The target is an archaeal rhodanese-related sulfurtransferase: MDGEISPEDVEASLESEDRPRIIDIRSPGAFAQGHIPGSENVPFGDLPDRIEEFADAEHIVTVCPHGKASVQAARLIGSYEGTADATVKSMIGGLEAWEGELVTDGEAPESPF

Starting antibody Fv, with heavy (HC) and light (LC) chains each numbered sequentially: VH: QVQLQESGPGLVKPSETLSLTCTVSGFSVSEYNLHWVRQAPGKGLEWLGVIFWIGWTLYNTPFTSRLTISVDTSKNQFSLKLSSVTAADTAVYYCARIHAKDPTHWGQGTLVTVSS VL: EIVLTQSPDFQSVTPKEKVTITCRASQSYSKWLHWYQQKPDQSPKLLIKHASTLVSGIPSRFSGSGSGTDFTLTINSLEAEDAATYYCQQVYKKPRTFGQGTKLEIK

A model of the two together, with the target as the first chain:
Amino acid sequence: MDGEISPEDVEASLESEDRPRIIDIRSPGAFAQGHIPGSENVPFGDLPDRIEEFADAEHIVTVCPHGKASVQAARLIGSYEGTADATVKSMIGGLEAWEGELVTDGEAPESPF
Amino acid sequence: QVQLQESGPGLVKPSETLSLTCTVSGFSVSEYNLHWVRQAPGKGLEWLGVIFWIGWTLYNTPFTSRLTISVDTSKNQFSLKLSSVTAADTAVYYCARIHAKDPTHWGQGTLVTVSS
Amino acid sequence: EIVLTQSPDFQSVTPKEKVTITCRASQSYSKWLHWYQQKPDQSPKLLIKHASTLVSGIPSRFSGSGSGTDFTLTINSLEAEDAATYYCQQVYKKPRTFGQGTKLEIK
Repeated sequence: MDGEISPEDVEASLESEDRPRIIDIRSPGAFAQGHIPGSENVPFGDLPDRIEEFADAEHIVTVCPHGKASVQAARLIGSYEGTADATVKSMIGGLEAWEGELVTDGEAPESPF
Repeated sequence: QVQLQESGPGLVKPSETLSLTCTVSGFSVSEYNLHWVRQAPGKGLEWLGVIFWIGWTLYNTPFTSRLTISVDTSKNQFSLKLSSVTAADTAVYYCARIHAKDPTHWGQGTLVTVSS
Repeated sequence: EIVLTQSPDFQSVTPKEKVTITCRASQSYSKWLHWYQQKPDQSPKLLIKHASTLVSGIPSRFSGSGSGTDFTLTINSLEAEDAATYYCQQVYKKPRTFGQGTKLEIK
């Protein structure tokens, strides 16, 4: 993997021409209830079977709740020959450290609060 | 220096399990993605599968029911088992280290013949 | 399954000439294609990754290109040591597949 990236730098990158593909490795349920705008859900256990989906990516950031499992996800993606040209980083502190906007998919049931 | 060497029986009977070991030196099997590829006599290359450094496997679709790739870190080896073999499984079998941003290394290959 | 069809199956070639080998995918819109060289009684050697990236240590006379479903390996100014069988491999979708091979021999 190509190191770690702060949540502040990820948030800044959302408006960049070099916007990374943000890969959220949480469960589909956790993803549906709030995720970084434009991020993609690929649960950690599914990564080997879905790794070819990243074949054309230039920049990848993995995210999880605490920024620990996403380090292993970034190492896995970065070690694969088919994604070897990508820069793969993990977001430090995970979604718990995220202070930016979160969105929902719109298909998830919403509670009245 | 990075080296990989295949070993195992050169002859296997039909319906039995083909079992090969790749012994490596110059690196740890637990640090790299490790592949098996085969080549039937006079034919092209056929990718069988990979074991990722994290211990998870990805098998080529035709082999998912018959193929097992595993690692033995204490011996610095990884292995292939292919069950229920037929004459169509006769091939030269190669182990390989194919890991992004590191040089690719192949073993020299070992011929396995499936015959009664 | 992505089927890769190479052309030609066999070519007799003259040193110092330019040689072009093609690989056509039945469905692929990605650059995730590798080129391998295999000399008799030797293991395969990776030449080109991701359609056009030359692997470190491979002579610059080798190059790769591709768009859509069509990919090309080019050897500019062939050398006698380049007599080998060449395989393309797609690494975009499972099952990962190789082309049938192109054998080059020296005239």

All structures and binding effects described here are computed estimates that await experimental confirmation.

## Variant 1

Following LC H50P, the antibody is predicted to bind the target more weakly. The CDR-L2 histidine hydrogen-bonds to target D85 and the E81 backbone and rests against A84 and D85. Proline cannot donate a hydrogen bond and only grazes A84, which probably explains the loss.

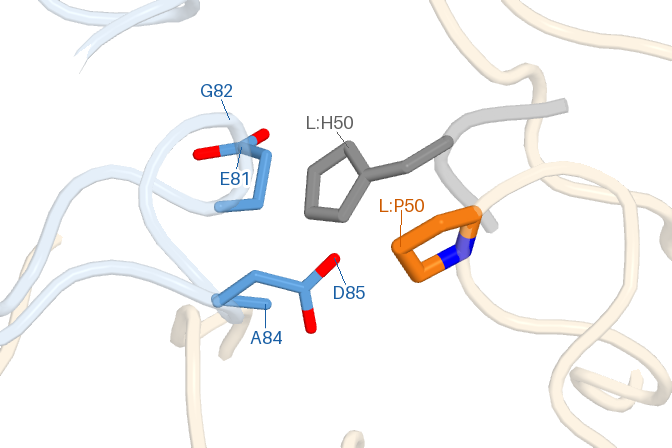
LC H50P near target E81, G82, A84 and D85, with the old side chain in gray, the new one in orange and target residues in blue. These views use one predicted model apiece and draw its polar contacts as dashes; the discussion ignores those that don't recur across predictions.

## Variant 2

For LC R96G, the model indicates impaired binding. The CDR-L3 arginine forms salt bridges with target E52 and E81 and both hydrogen-bonds to and lies against Y80. Glycine offers these residues no side chain, and the variant cannot be placed reliably on the target.

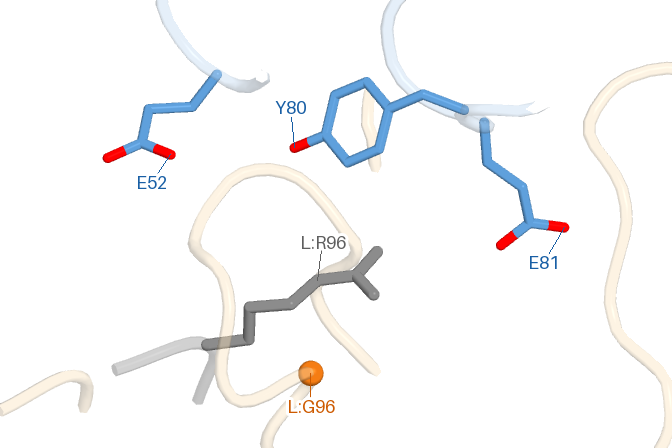
LC R96G with target E52, Y80 and E81.

## Variant 3

Relative to the current lead, still the starting design, HC I98R makes the predicted interaction much weaker. The CDR-H3 isoleucine sits against target E81. Although arginine would complement that charge, no dependable binding geometry emerges, perhaps because the site lacks room for a long side chain.

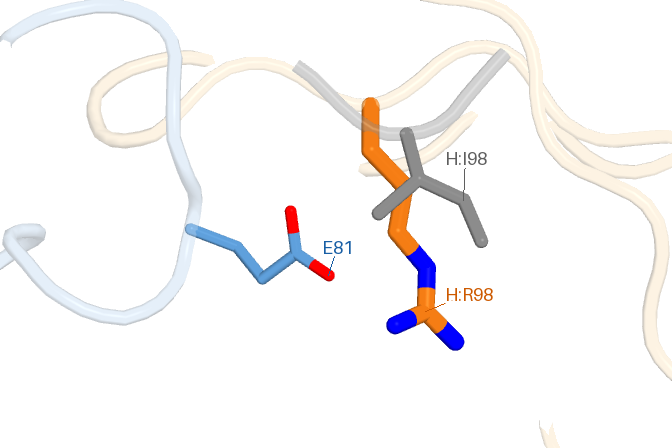
HC I98R beside target E81.

## Variant 4

Following HC W53E, the antibody is expected to bind far more weakly. The CDR-H2 tryptophan covers R75 and L76 on a target helix and hydrogen-bonds to S79. Losing that broad surface may be costly in this background, but the placement of the glutamate is too uncertain to interpret.

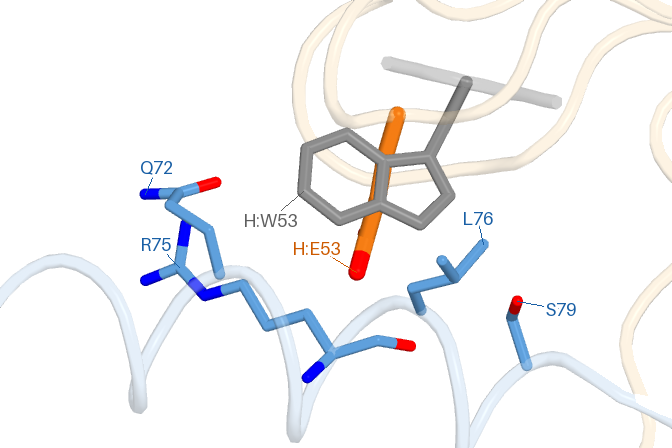
HC W53E with target Q72, R75, L76 and S79.

## Variant 5

Modelling of HC F52P gives severely impaired binding. The CDR-H2 phenylalanine lies on a hydrophobic patch formed by target P48, L76 and Y80. Proline removes the aromatic ring and may also distort the loop, and no reliable complex is obtained.

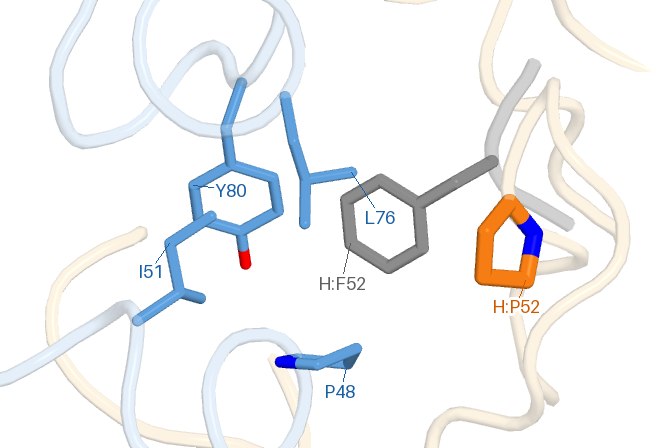
HC F52P, superimposed on the earlier design's pose, with target P48, I51, L76 and Y80.

## Variant 6

Compared with the current lead, HC N33H/I54V weakens the computed interaction. HC N33 in CDR-H1 hydrogen-bonds to the side chain and backbone of target S79, while HC I54 in CDR-H2 touches target F44. The new contacts are uncertain, and the loss cannot be assigned to either mutation.

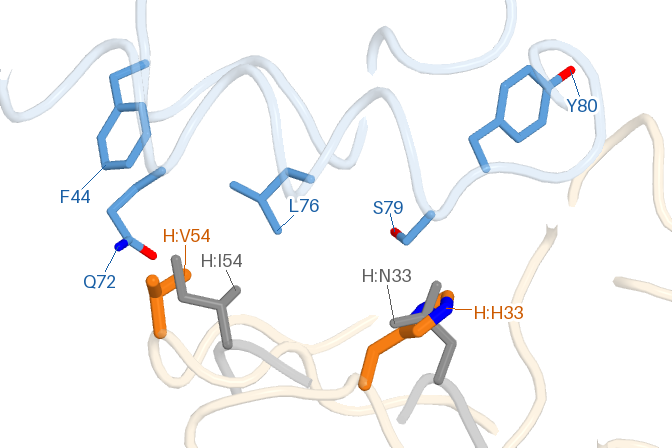
HC N33H/I54V with target F44, Q72, L76, S79 and Y80.

## Variant 7

Following HC I98S, the antibody is predicted to bind much more strongly, and this variant becomes the current lead. Serine only brushes target E81, where isoleucine presses against it. A small polar residue may relieve crowding beside the carboxylate.

Elsewhere, the HC S30 backbone gains a hydrogen bond to target R75 and HC L58 meets target P48. However, HC N33 and W53 give up hydrogen bonds to target S79, and HC K101 loses its salt bridge to target D2, so the contacts alone do not explain so large a gain.

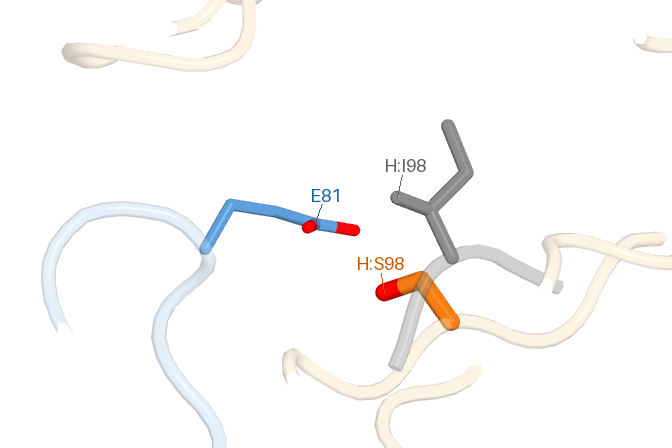
HC I98S beside target E81.

## Variant 8

For HC F52I/LC K31W, the model indicates greatly impaired binding. The pair removes both the aromatic ring on target P48 and L76 and a CDR-L1 salt bridge to target D85. Either loss could matter, and the new side chains cannot be positioned with confidence.

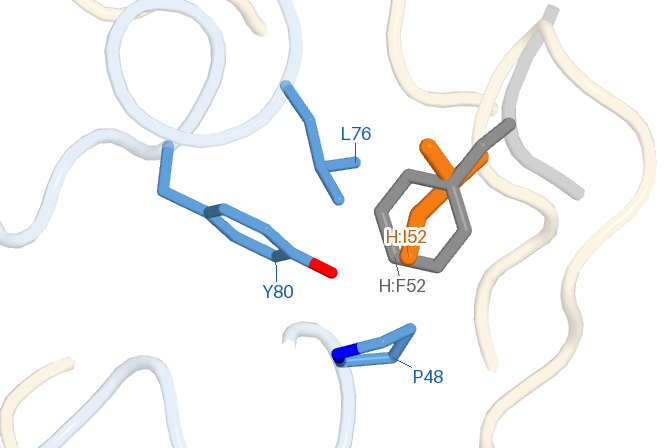
HC F52I with target P48, L76 and Y80.

## Variant 9

Relative to the current lead, HC E31D/LC K94Y makes the predicted interaction stronger, and both mutations are carried forward. In CDR-H1, aspartate forms a salt bridge with target R75, which glutamate scarcely contacts. In CDR-L3, tyrosine exchanges the lysine's salt bridge to target D49 for nonpolar contact with I51. Their separate contributions are unresolved.

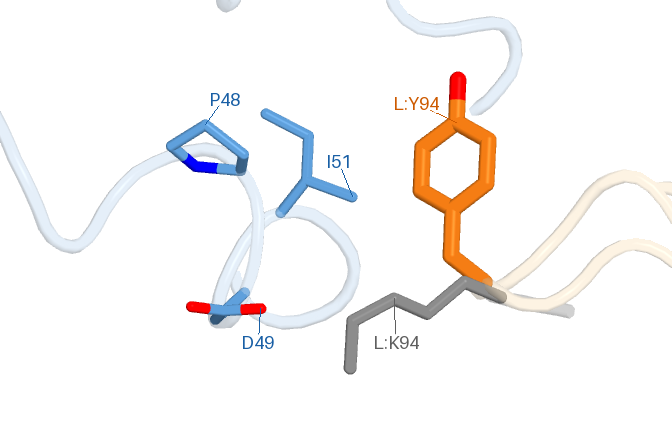
LC K94Y with target P48, D49 and I51.

## Variant 10

Following LC Y92R, the antibody is expected to bind more weakly. This CDR-L3 position keeps its backbone hydrogen bond to target Y80 and its contact with A55, but no longer lies against E52. LC R96 also loses its salt bridge to target E81. Despite the acidic surroundings, the added arginine forms no salt bridge to compensate.

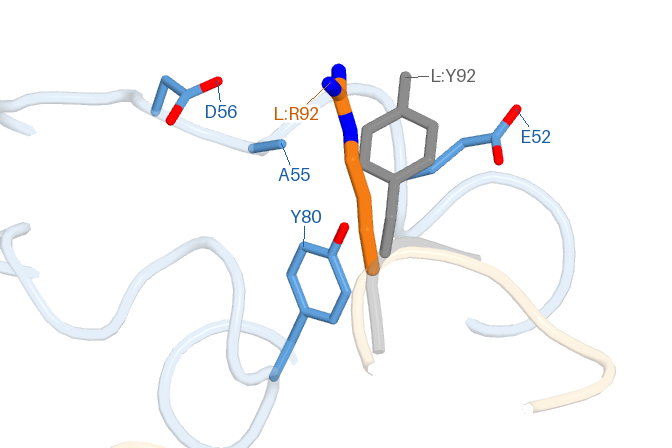
LC Y92R with target E52, A55, D56 and Y80.

## Variant 11

Modelling of HC F52L/LC Y94M gives impaired binding. Leucine retains the phenylalanine's contacts with target P48 and L76, whereas methionine loses the tyrosine's contact with target I51 and finds no stable partner. The visible change is thus on the LC, although a poorer fit of leucine cannot be excluded.

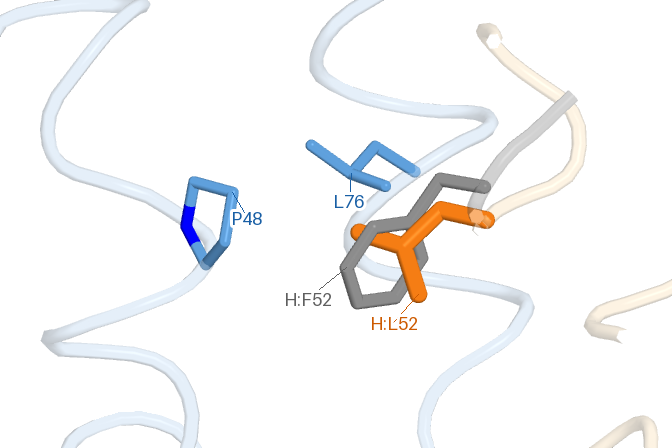
HC F52L with target P48 and L76.

## Variant 12

Against the current lead, LC W32H makes the computed interaction neither appreciably stronger nor weaker, and it is not retained. Histidine preserves the CDR-L1 tryptophan's hydrogen bond to target D56 and its packing with D56 and G82, while giving up E81 and A84. LC H50 now contacts target E81, which may help the smaller ring suffice.

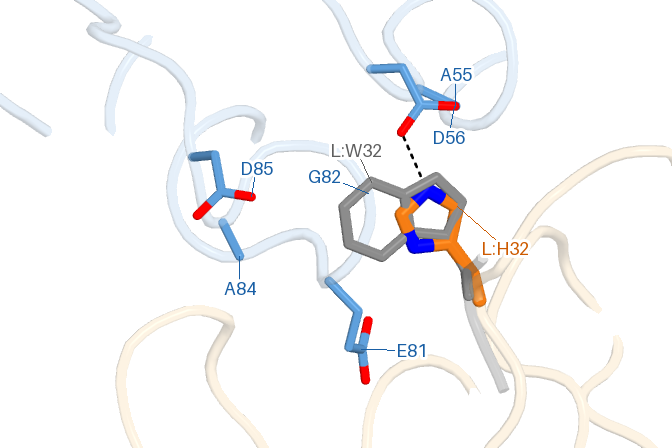
LC W32H with target D56, E81, G82 and A84.

## Variant 13

Following HC N33V/LC R96S, the antibody is predicted to bind about as strongly as before, and the current lead stands. Valine forfeits the hydrogen bond to target S79, and serine the salt bridge to target E81. New contacts to E81 from HC A100 and LC H50 may compensate. Taken with LC R96G, this suggests that the cost of removing the arginine depends on its replacement or the surrounding sequence.

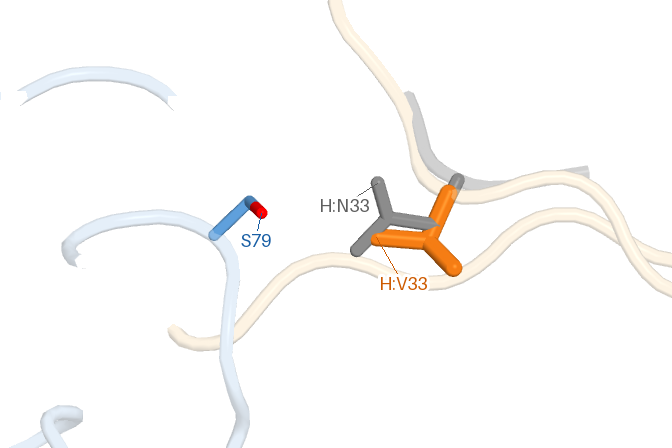
HC N33V beside target S79.

## Variant 14

For HC W56N/LC W32K, the model indicates severely impaired binding. HC W56 in CDR-H2 spans target F44, G45, P48 and L76, of which asparagine reaches only P48. The lysine forms salt bridges with target D56 and D85, but LC K31 loses its own to D85. Reduced hydrophobic coverage is a plausible cause, though neither mutation is tested alone.

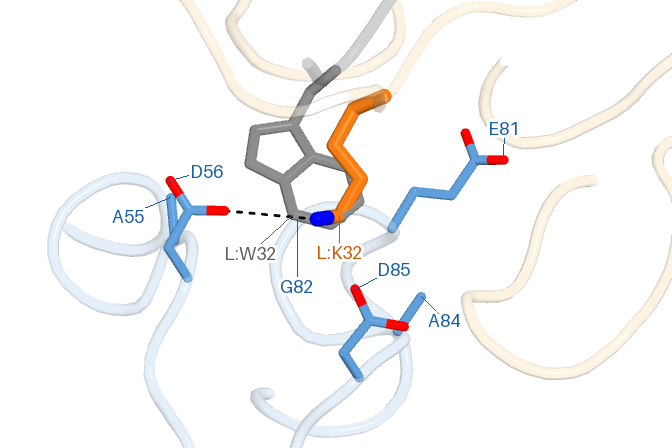
LC W32K with target D56, E81, G82 and D85.

## Variant 15

Relative to the current lead, LC K31E/W32S makes the predicted interaction far weaker. Glutamate loses the lysine's salt bridge to target D85 and may be repelled by that residue. Serine loses the tryptophan's hydrogen bond to target D56 and nearly all its packing, merely skimming G82. With both CDR-L1 contacts disrupted, the antibody shifts on the target.

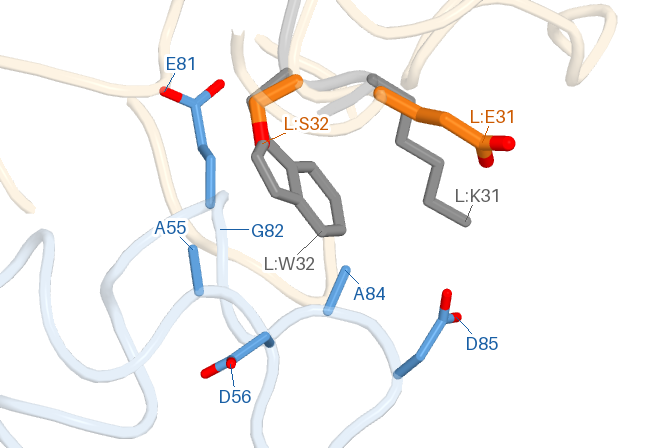
LC K31E/W32S with target D56, E81, G82, A84 and D85.

## Variant 16

Following HC W53E/LC Y92R, expected binding is about as strong as before, and neither mutation is kept. Glutamate stays against target R75 and forms a salt bridge with it as HC D31 loses its own. The LC arginine keeps only the backbone hydrogen bond to target Y80, while HC I54 gains contact with target F44, Q72 and L76. Each mutation is unfavorable alone, although HC W53E is tested singly only in the starting design, so their effects appear to depend on context.

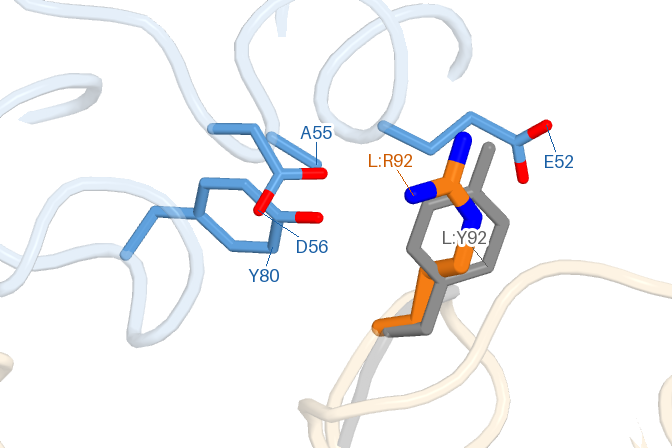
LC Y92R with target E52, A55, D56 and Y80.

## Variant 17

Modelling of HC W53L gives improved binding, and the mutation is retained. In the current lead, tryptophan touches only target R75, whereas leucine fits against R75, L76 and S79, and HC I54 gains target F44, Q72 and L76. The smaller side chain may seat CDR-H2 better along the helix. This apparently outweighs the loss of the HC D31 salt bridge and of packing by HC W56 on target L76 and HC L58 on target P48.

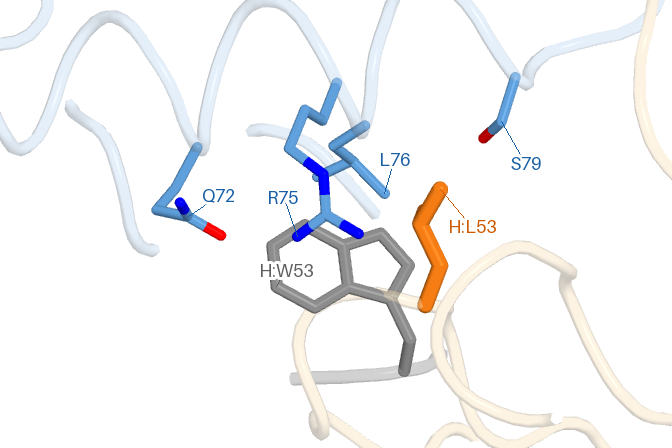
HC W53L with target Q72, R75, L76 and S79.

## Final design and target preferences

The best design carries HC E31D/W53L/I98S and LC K94Y. Its interface is modelled with confidence, and it is predicted to bind far more strongly than the starting design.

Final sequence: VH: QVQLQESGPGLVKPSETLSLTCTVSGFSVSDYNLHWVRQAPGKGLEWLGVIFLIGWTLYNTPFTSRLTISVDTSKNQFSLKLSSVTAADTAVYYCARSHAKDPTHWGQGTLVTVSS VL: EIVLTQSPDFQSVTPKEKVTITCRASQSYSKWLHWYQQKPDQSPKLLIKHASTLVSGIPSRFSGSGSGTDFTLTINSLEAEDAATYYCQQVYKYPRTFGQGTKLEIK

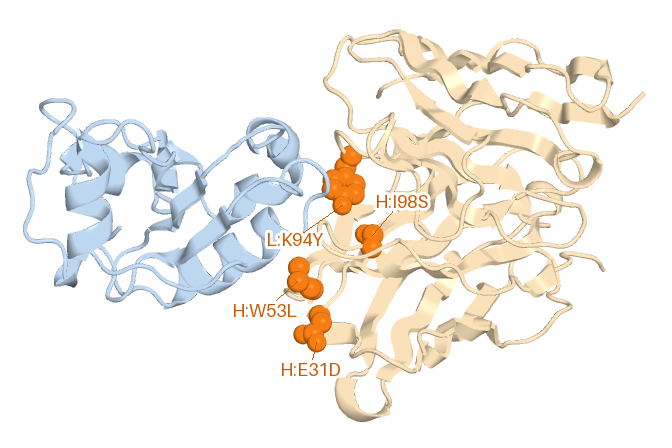
The final complex, with the target in pale blue, the binder in pale orange and side chains that differ from the start as orange spheres.

The predictions favor a hydrophobic CDR-H2 over target F44, P48 and L76, with phenylalanine at HC 52, leucine at HC 53, isoleucine at HC 54 and tryptophan at HC 56. At HC 98, beside target E81, they strongly favor a small polar serine over isoleucine or arginine. Nearby, HC A100 and K101 hydrogen-bond to the target backbone, although neither position is varied.

The LC faces a largely acidic surface, where the predictions favor lysine at LC 31 for target D85, a hydrogen-bonding ring (tryptophan or histidine) at LC 32 for target D56, and histidine at LC 50. Tyrosines at LC 92 and 94 provide packing against target E52, A55 and I51. The evidence for HC 54 and 56 and for LC 31 and 94 comes only from paired mutations, and the polar contacts of HC N33 and LC R96 appear replaceable in at least one combination.

The predictions disfavor proline at HC 52 or LC 50, glycine at LC 96, and combinations that strip away aromatic surface or place an acid opposite target D85. Charge complementarity alone is a poor guide, since adding arginine near the target's acidic residues never improves predicted binding in this series.